# Mutations at a nanobody interface with RecO

The target was the DNA repair protein RecO from Thermodesulfobacteriota, possibly a single domain of it. The site was largely helical, bordered by loops and a few strand residues.

Target sequence: MKERRTRGIVLQIRDHAESDKLVTFYSPSLGRVTGIAKGAKRSKRRFVNKLEPFTQLHILYRPSRNSSLLFLADAELDNAYLSLRRQYSRYVTAMLIAELVLCFTREEDGDPATFRLLAWALGALDRGLPPLQTATLFHLRLLGEAGYRPVLNRCSVCGRKVSPDVIFCLPPSSGLLICHPCRNEPAASNFTLSTQTLKFLHNAQVLDLDRLDRLRMSRQATAESLNILYRYTQHLLQQDIHSYRFLNLSLGSPRNSSLK

Starting nanobody (VHH): AVQLQASGGGFVQPGGSLRLSCAASGFDLSKYLIGWFRQAPGKEREFVSSIADRLGLTNYADSVKGRFTISRDNSKNTVYLQMNSLRAEDTATYYCAKISLDLDGEPEFYWGQGTQVTVSS

Computed backbone of the complex, before any changes:
Amino acid sequence: MKERRTRGIVLQIRDHAESDKLVTFYSPSLGRVTGIAKGAKRSKRRFVNKLEPFTQLHILYRPSRNSSLLFLADAELDNAYLSLRRQYSRYVTAMLIAELVLCFTREEDGDPATFRLLAWALGALDRGLPPLQTATLFHLRLLGEAGYRPVLNRCSVCGRKVSPDVIFCLPPSSGLLICHPCRNEPAASNFTLSTQTLKFLHNAQVLDLDRLDRLRMSRQATAESLNILYRYTQHLLQQDIHSYRFLNLSLGSPRNSSLK
Amino acid sequence: AVQLQASGGGFVQPGGSLRLSCAASGFDLSKYLIGWFRQAPGKEREFVSSIADRLGLTNYADSVKGRFTISRDNSKNTVYLQMNSLRAEDTATYYCAKISLDLDGEPEFYWGQGTQVTVSS
Repeated sequence: MKERRTRGIVLQIRDHAESDKLVTFYSPSLGRVTGIAKGAKRSKRRFVNKLEPFTQLHILYRPSRNSSLLFLADAELDNAYLSLRRQYSRYVTAMLIAELVLCFTREEDGDPATFRLLAWALGALDRGLPPLQTATLFHLRLLGEAGYRPVLNRCSVCGRKVSPDVIFCLPPSSGLLICHPCRNEPAASNFTLSTQTLKFLHNAQVLDLDRLDRLRMSRQATAESLNILYRYTQHLLQQDIHSYRFLNLSLGSPRNSSLK
Repeated sequence: AVQLQASGGGFVQPGGSLRLSCAASGFDLSKYLIGWFRQAPGKEREFVSSIADRLGLTNYADSVKGRFTISRDNSKNTVYLQMNSLRAEDTATYYCAKISLDLDGEPEFYWGQGTQVTVSS
């Protein structure tokens, strides 16, 4: 039984038995996989301060012939993202990012582009980029990697380009951008996106990853984007994204008292 | 109305244990980020622990790691803080909160009432 190596970013950790941990991570070669780290809770040198959510590791593992569960032999810390861990708002945002990866990935071969995007996002949080902007860019680009990239620069019906002269909406059920005149139901106008938001998101879909750090979103664009990305993804996958409930997307909201 | 109510405080000797409870009414705790905080006299309120149950993610202040355990009972809509190996410096009023992030990425807290924990011989 040969030990193998992979890089991975820890997405999820659970206690297992008395002394062990189950670690779910994303690997560019293996995709989303879960491994068992035997004895990890007993403060051994192999795993001390390494098996924490959102750490990037070099992992030594043994595959199992009879299950998808890996045996984790050792881990070397590549990036702890220390600033991210010490800032509550950034850590909560990383929770959302990890949940999105879990929602869009299955136990199948990895995607190096998805790994690079995840590493970019955690690095961006660690470097101090705005947390909710980072979440927005990650979510938008993950949709692209997953094959669900929305067209955000023109109406899907008439082809009219986005401009301030015409109102556009993006119904979550279809993910197809439509201008107001092409709307087929009055209630569908509930999903309007401003011209500013649409142009920002379209640009963000096409930029090289290393250029995303330069973008800046307004509060309005942030609220509109996160809301529509959440609702589109919820419809697309037929499941909730719990971590979105940690965000208050109301413009000018004073407190967290509105929880109905 | 939405309410959080912390309970379970009391007097305990060093090395002892207590379990605090944070019960919610008016909303489902399992859908939100819930945290425990504490404030000693003359000090700032500080983070103790938080739970986001869906991902199996719990977070702890370094000062309490290995001694405190946060957990949730969905059937009772309640979050617990099990405090073991208590020390004099754990003496504080303990608060639970629902935590949100605003559009600027700043934390917003909806606080419950506090419960006093006193660790002394």

All structures and binding effects were computed with a model, not measured. Numbering is sequential along each chain and follows no antibody scheme. Each variant was built on and compared with the template, the best design up to that point.

## CDR1, CDR2 and the CDR3 backbone pairing

Y32F+L101E made the modelled interaction far weaker. Binder Tyr32 had rested against target Arg245. Binder Leu101 had sat among target Ser89, Val92, Leu132 and Leu247, its backbone hydrogen-bonded to those of Phe246 and Asn248. The variant could not be placed reliably. Burying a carboxylate in that mostly nonpolar patch was a plausible cause, but neither mutation was tested alone.

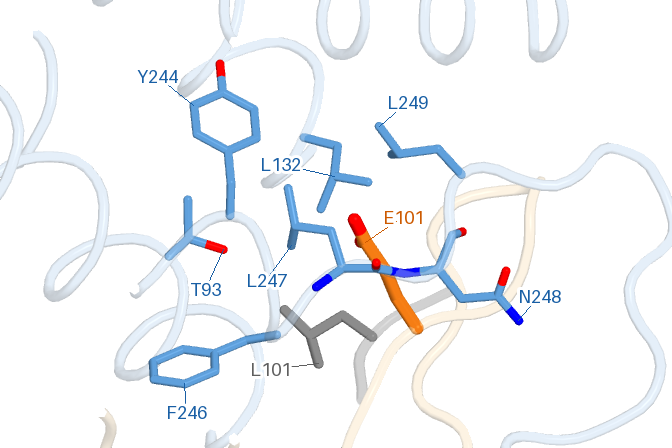
L101E overlaid on the earlier pose near target Leu132, Phe246 and Leu247, with the old side chain gray, the new one orange and target residues blue. Here and below, any dashes link polar atoms that lie close in one sampled model; the discussion ignores those that don't recur across predictions.

L55H, in CDR2, left the score about level. The leucine had contacted target Met95 and Glu99 and formed a backbone hydrogen bond to Gln12, whereas histidine only grazed Gln12 and Arg14. A new contact between binder Phe47 and target Tyr88 may have offset the loss.

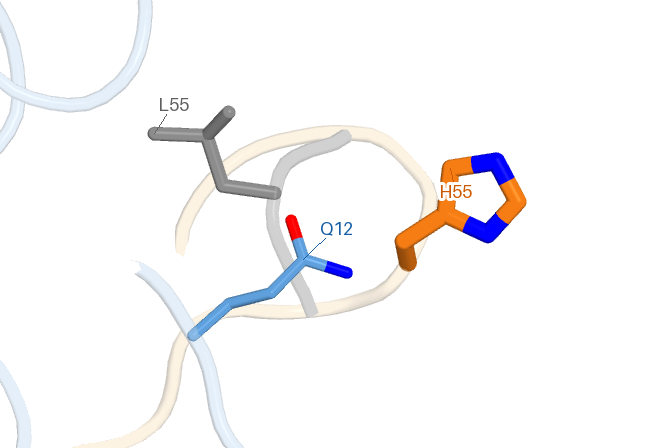
L55H beside target Gln12, with the old binder overlaid on the new pose.

With S50K+G56S, the modelled interface deteriorated. In CDR2, Ser50 had lightly touched target Tyr88, and Gly56 had brushed target Ile13. No dependable pose emerged for the variant. Lysine may have been hard to accommodate, or the loop may have needed glycine's flexibility, but the two effects were not separated.

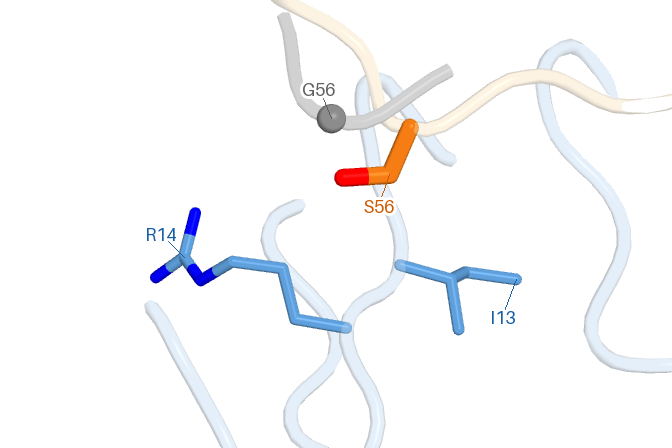
G56S near target Ile13 and Arg14.

L33V+L57W was expected neither to help nor to hurt. Valine in CDR1 kept the leucine's contacts with target Tyr88, Val92 and Phe246. Tryptophan in CDR2 retained target Pro53 and Met95, reached target Phe54 and Ala98, and hydrogen-bonded to the Leu11 backbone. However, binder Leu55 lost target Met95, so the larger ring may have gained contacts at its neighbor's expense.

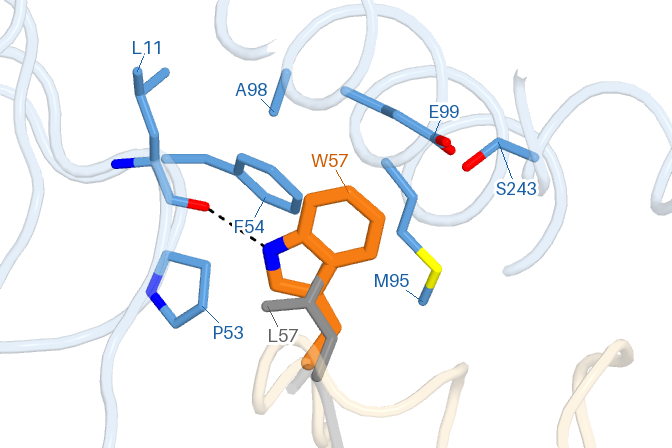
L57W among target Leu11, Pro53, Phe54, Met95 and Ala98.

## The patch around target His242 and Arg245

R54F strengthened the modelled interaction and was carried forward. The CDR2 arginine had lain against target His242 and hydrogen-bonded to it. Phenylalanine gave up that bond but spread across target Glu99, His242, Ser243 and Phe246, suggesting that a flat ring suited this partly aromatic surface better than a flexible cation. Binder framework residues Phe37 and Phe47 also gained contact with target Tyr88, while binder Ala52 lost target Phe246.

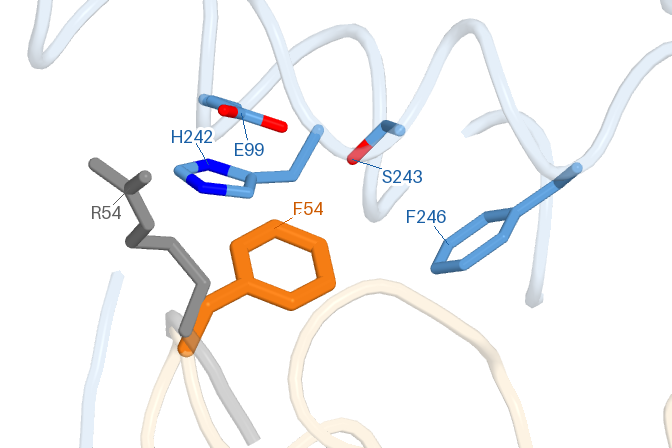
R54F with target Glu99, His242, Ser243 and Phe246.

On this template, K31D made little difference to the score and was not retained. The CDR1 lysine had placed a positive charge close to target Arg245. Aspartate formed a salt bridge with that arginine and touched His242, while the CDR2 backbone gained hydrogen bonds to target Gln12 and Arg14. The cost of stripping water from the charges may have cancelled the benefit.

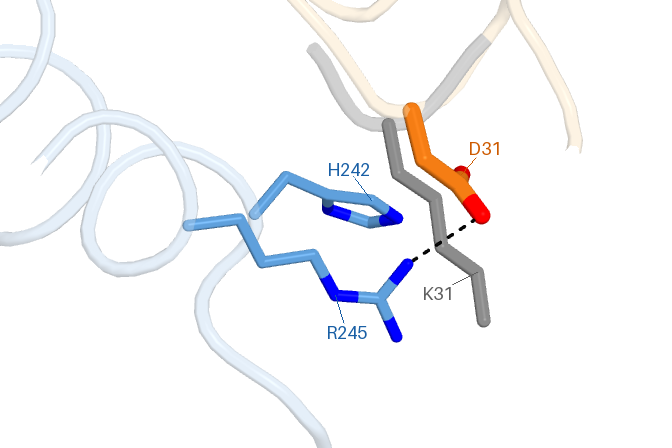
K31D next to target His242 and Arg245.

## CDR3 between target Leu132 and Asn248

K31D+L103I was superior by the score, and both mutations entered the template. Binder Asp31 again paired with target Arg245. In CDR3, isoleucine kept the leucine's contacts with target Arg219, Thr222, Ala223, Leu249 and Leu251 and added a main-chain hydrogen bond with Asn248. Binder Ile99 gained target Tyr88, while binder Leu101 lost target Leu132. Because K31D alone had been neutral, the gain probably came from L103I or the combination. A β-branched side chain may have favored the extended backbone needed for pairing.

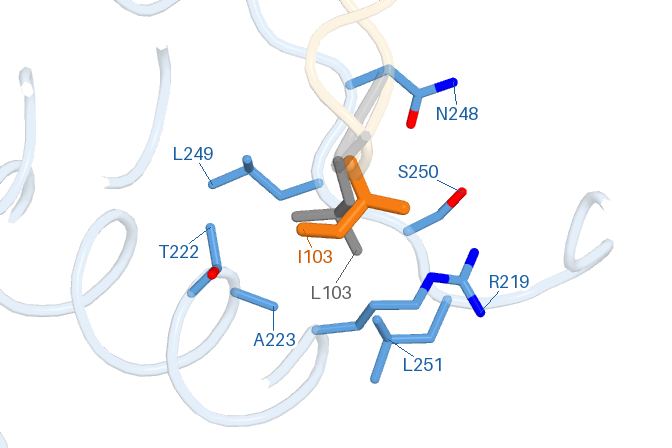
L103I among target Arg219, Thr222, Ala223, Asn248 and Leu249.

L101V left the modelled interaction essentially unchanged and was not adopted. The shorter side chain lost target Leu247 but kept Ser89 and Val92, and the backbone bonds to Phe246 and Asn248 persisted. Binder Pro107 also met target Tyr88. The position apparently tolerated a smaller nonpolar residue.

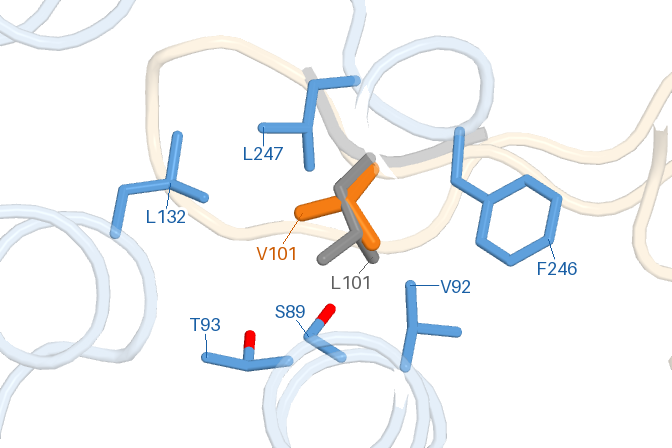
L101V near target Ser89, Val92, Phe246 and Leu247.

With L101V+G105D, the modelled interface improved, and this variant became the template. Binder Gly105 had offered only a backbone hydrogen bond to target Ser89. Aspartate kept it, settled against target Pro130, Pro131 and Leu132, and hydrogen-bonded to the Leu132 backbone. Binder Val101 also reached Leu132, and binder Pro107 and Phe109 gained target Tyr88. As L101V alone had been neutral, the result pointed to G105D, alone or with the valine. A short carboxylate is well suited to accepting a bond from an exposed backbone amide.

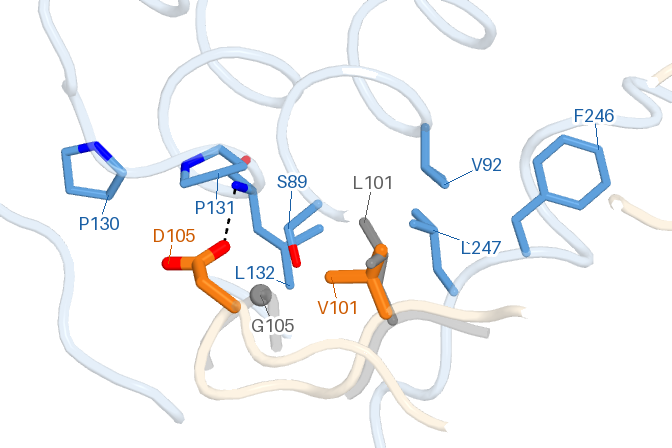
L101V+G105D with target Ser89, Val92, Pro130, Pro131 and Leu132.

S100R scored on a par with the template. The serine had only skimmed target Phe246, whereas arginine lay against Phe246 and Asn248 and hydrogen-bonded to the Leu247 backbone. These additions brought no predicted benefit, perhaps because ordering a long side chain carries its own cost.

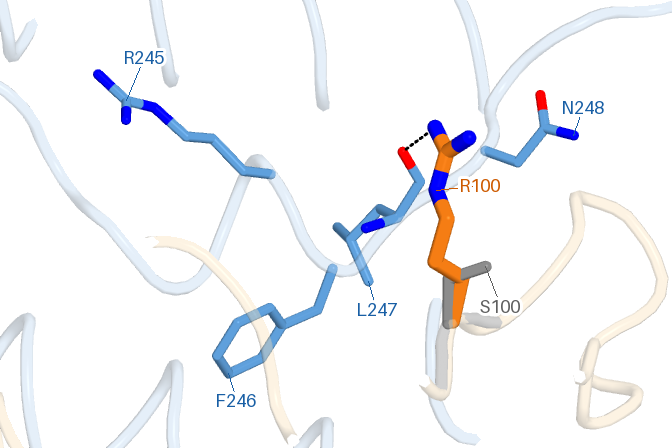
S100R alongside target Phe246, Leu247 and Asn248.

I103W was expected to hurt binding severely. Tryptophan still contacted target Arg219, Thr222, Ala223 and Leu249, but the main-chain bond with Asn248 disappeared. Farther away, binder Leu55 and Leu57 lost target Glu99 and Phe54, respectively, although binder Asp31 gained a hydrogen bond to target His242. Leucine had also lacked the Asn248 bond, so the size of the drop may have reflected the bulky ring displacing the loop as well.

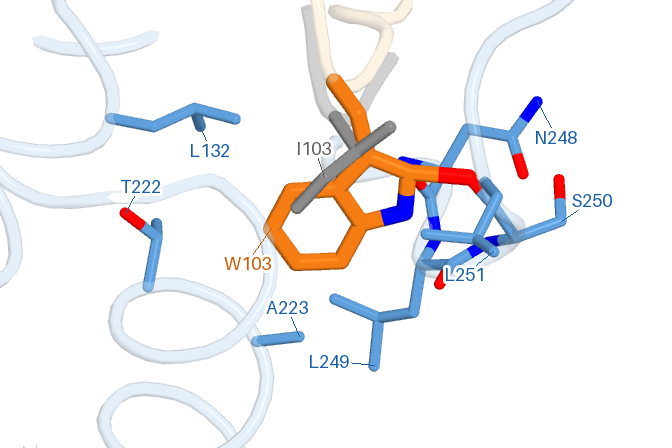
I103W among target Thr222, Ala223, Asn248 and Leu249.

## Polar contacts near target Ser89 and Arg245

E106Q had no clear effect on the modelled interaction. Both glutamate and glutamine made only marginal contact with target Ser89, suggesting that this CDR3 charge mattered little. Elsewhere, binder Asp31 engaged target His242, and binder Leu55 lost target Glu99.

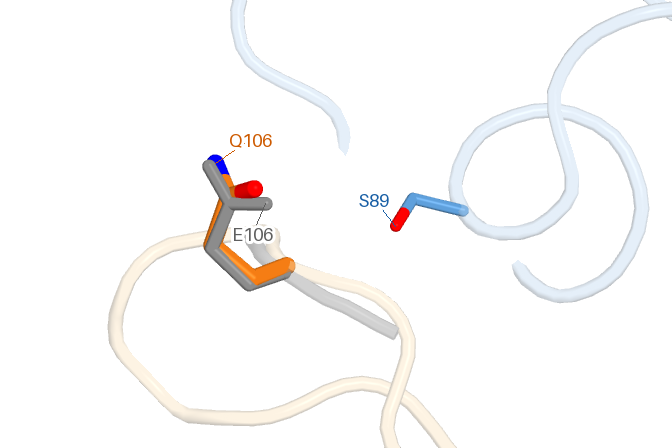
E106Q near target Ser89.

D105Y was far inferior by the score. Tyrosine preserved the backbone bond to target Ser89 and the contacts with Pro130, Pro131 and Leu132, but not the hydrogen bond to the Leu132 backbone. Binder Val101 and Phe54 also lost target Leu132 and Ser243, respectively, while new contacts formed with target Tyr91 and Arg219. Glycine had lacked the same hydrogen bond, so the ring's bulk probably added to the penalty.

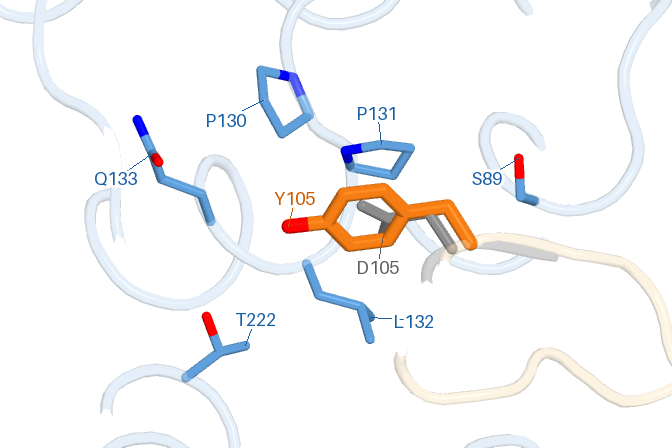
D105Y beside target Ser89, Pro130, Pro131 and Leu132.

D31S+S100T left the modelled interface about as favorable as before. At binder position 31, serine replaced the salt bridge to target Arg245 with a hydrogen bond. At binder position 100, threonine made fuller contact with target Phe246 than serine had. Unless the mutations offset each other, the salt bridge was dispensable.

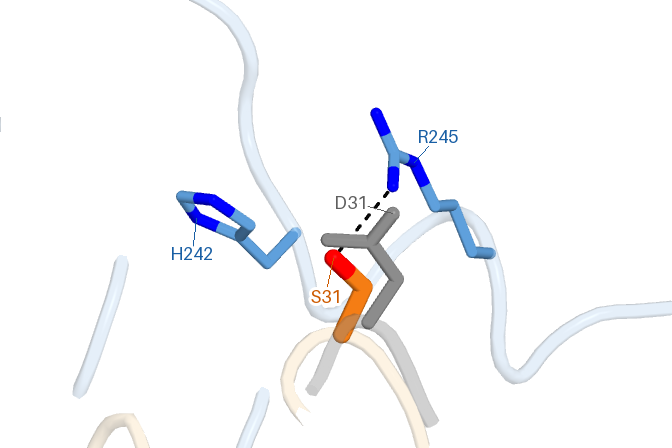
D31S next to target His242 and Arg245.

## The interface as a whole

The best design carried K31D+R54F+L101V+L103I+G105D. Its modelled interaction was far stronger than that of the starting nanobody, and its interface was predicted with confidence.

Final sequence: AVQLQASGGGFVQPGGSLRLSCAASGFDLSDYLIGWFRQAPGKEREFVSSIADFLGLTNYADSVKGRFTISRDNSKNTVYLQMNSLRAEDTATYYCAKISVDIDDEPEFYWGQGTQVTVSS

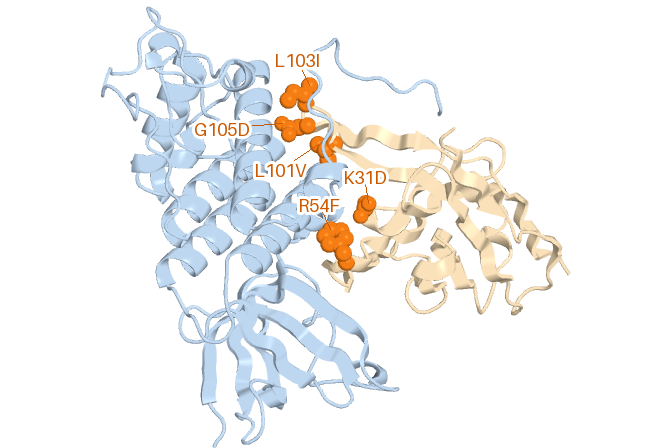
The final complex, with the target pale blue, the binder pale orange and side chains that differ from the start as orange spheres.

The predictions favored a CDR3 whose backbone paired with target Phe246 and Asn248. Its preferred side chains were leucine or valine at position 101, isoleucine at 103, and aspartate at 105 to meet the target Leu132 backbone. In CDR2 they favored phenylalanine at position 54, against target His242 and Phe246. Nonpolar binder residues covered target Met95 and Tyr88, and binder Asp104 paired with target Arg219, although that salt bridge was never tested.

Binder positions 31, 33, 55, 57, 100 and 106 tolerated the substitutions tried, and extra contacts there did not by themselves improve the score. The predictions argued against large aromatic residues at binder positions 103 and 105. Less certainly, because the mutations came in pairs, they also disfavored a negative charge at 101 and the combination of lysine at 50 with serine at 56.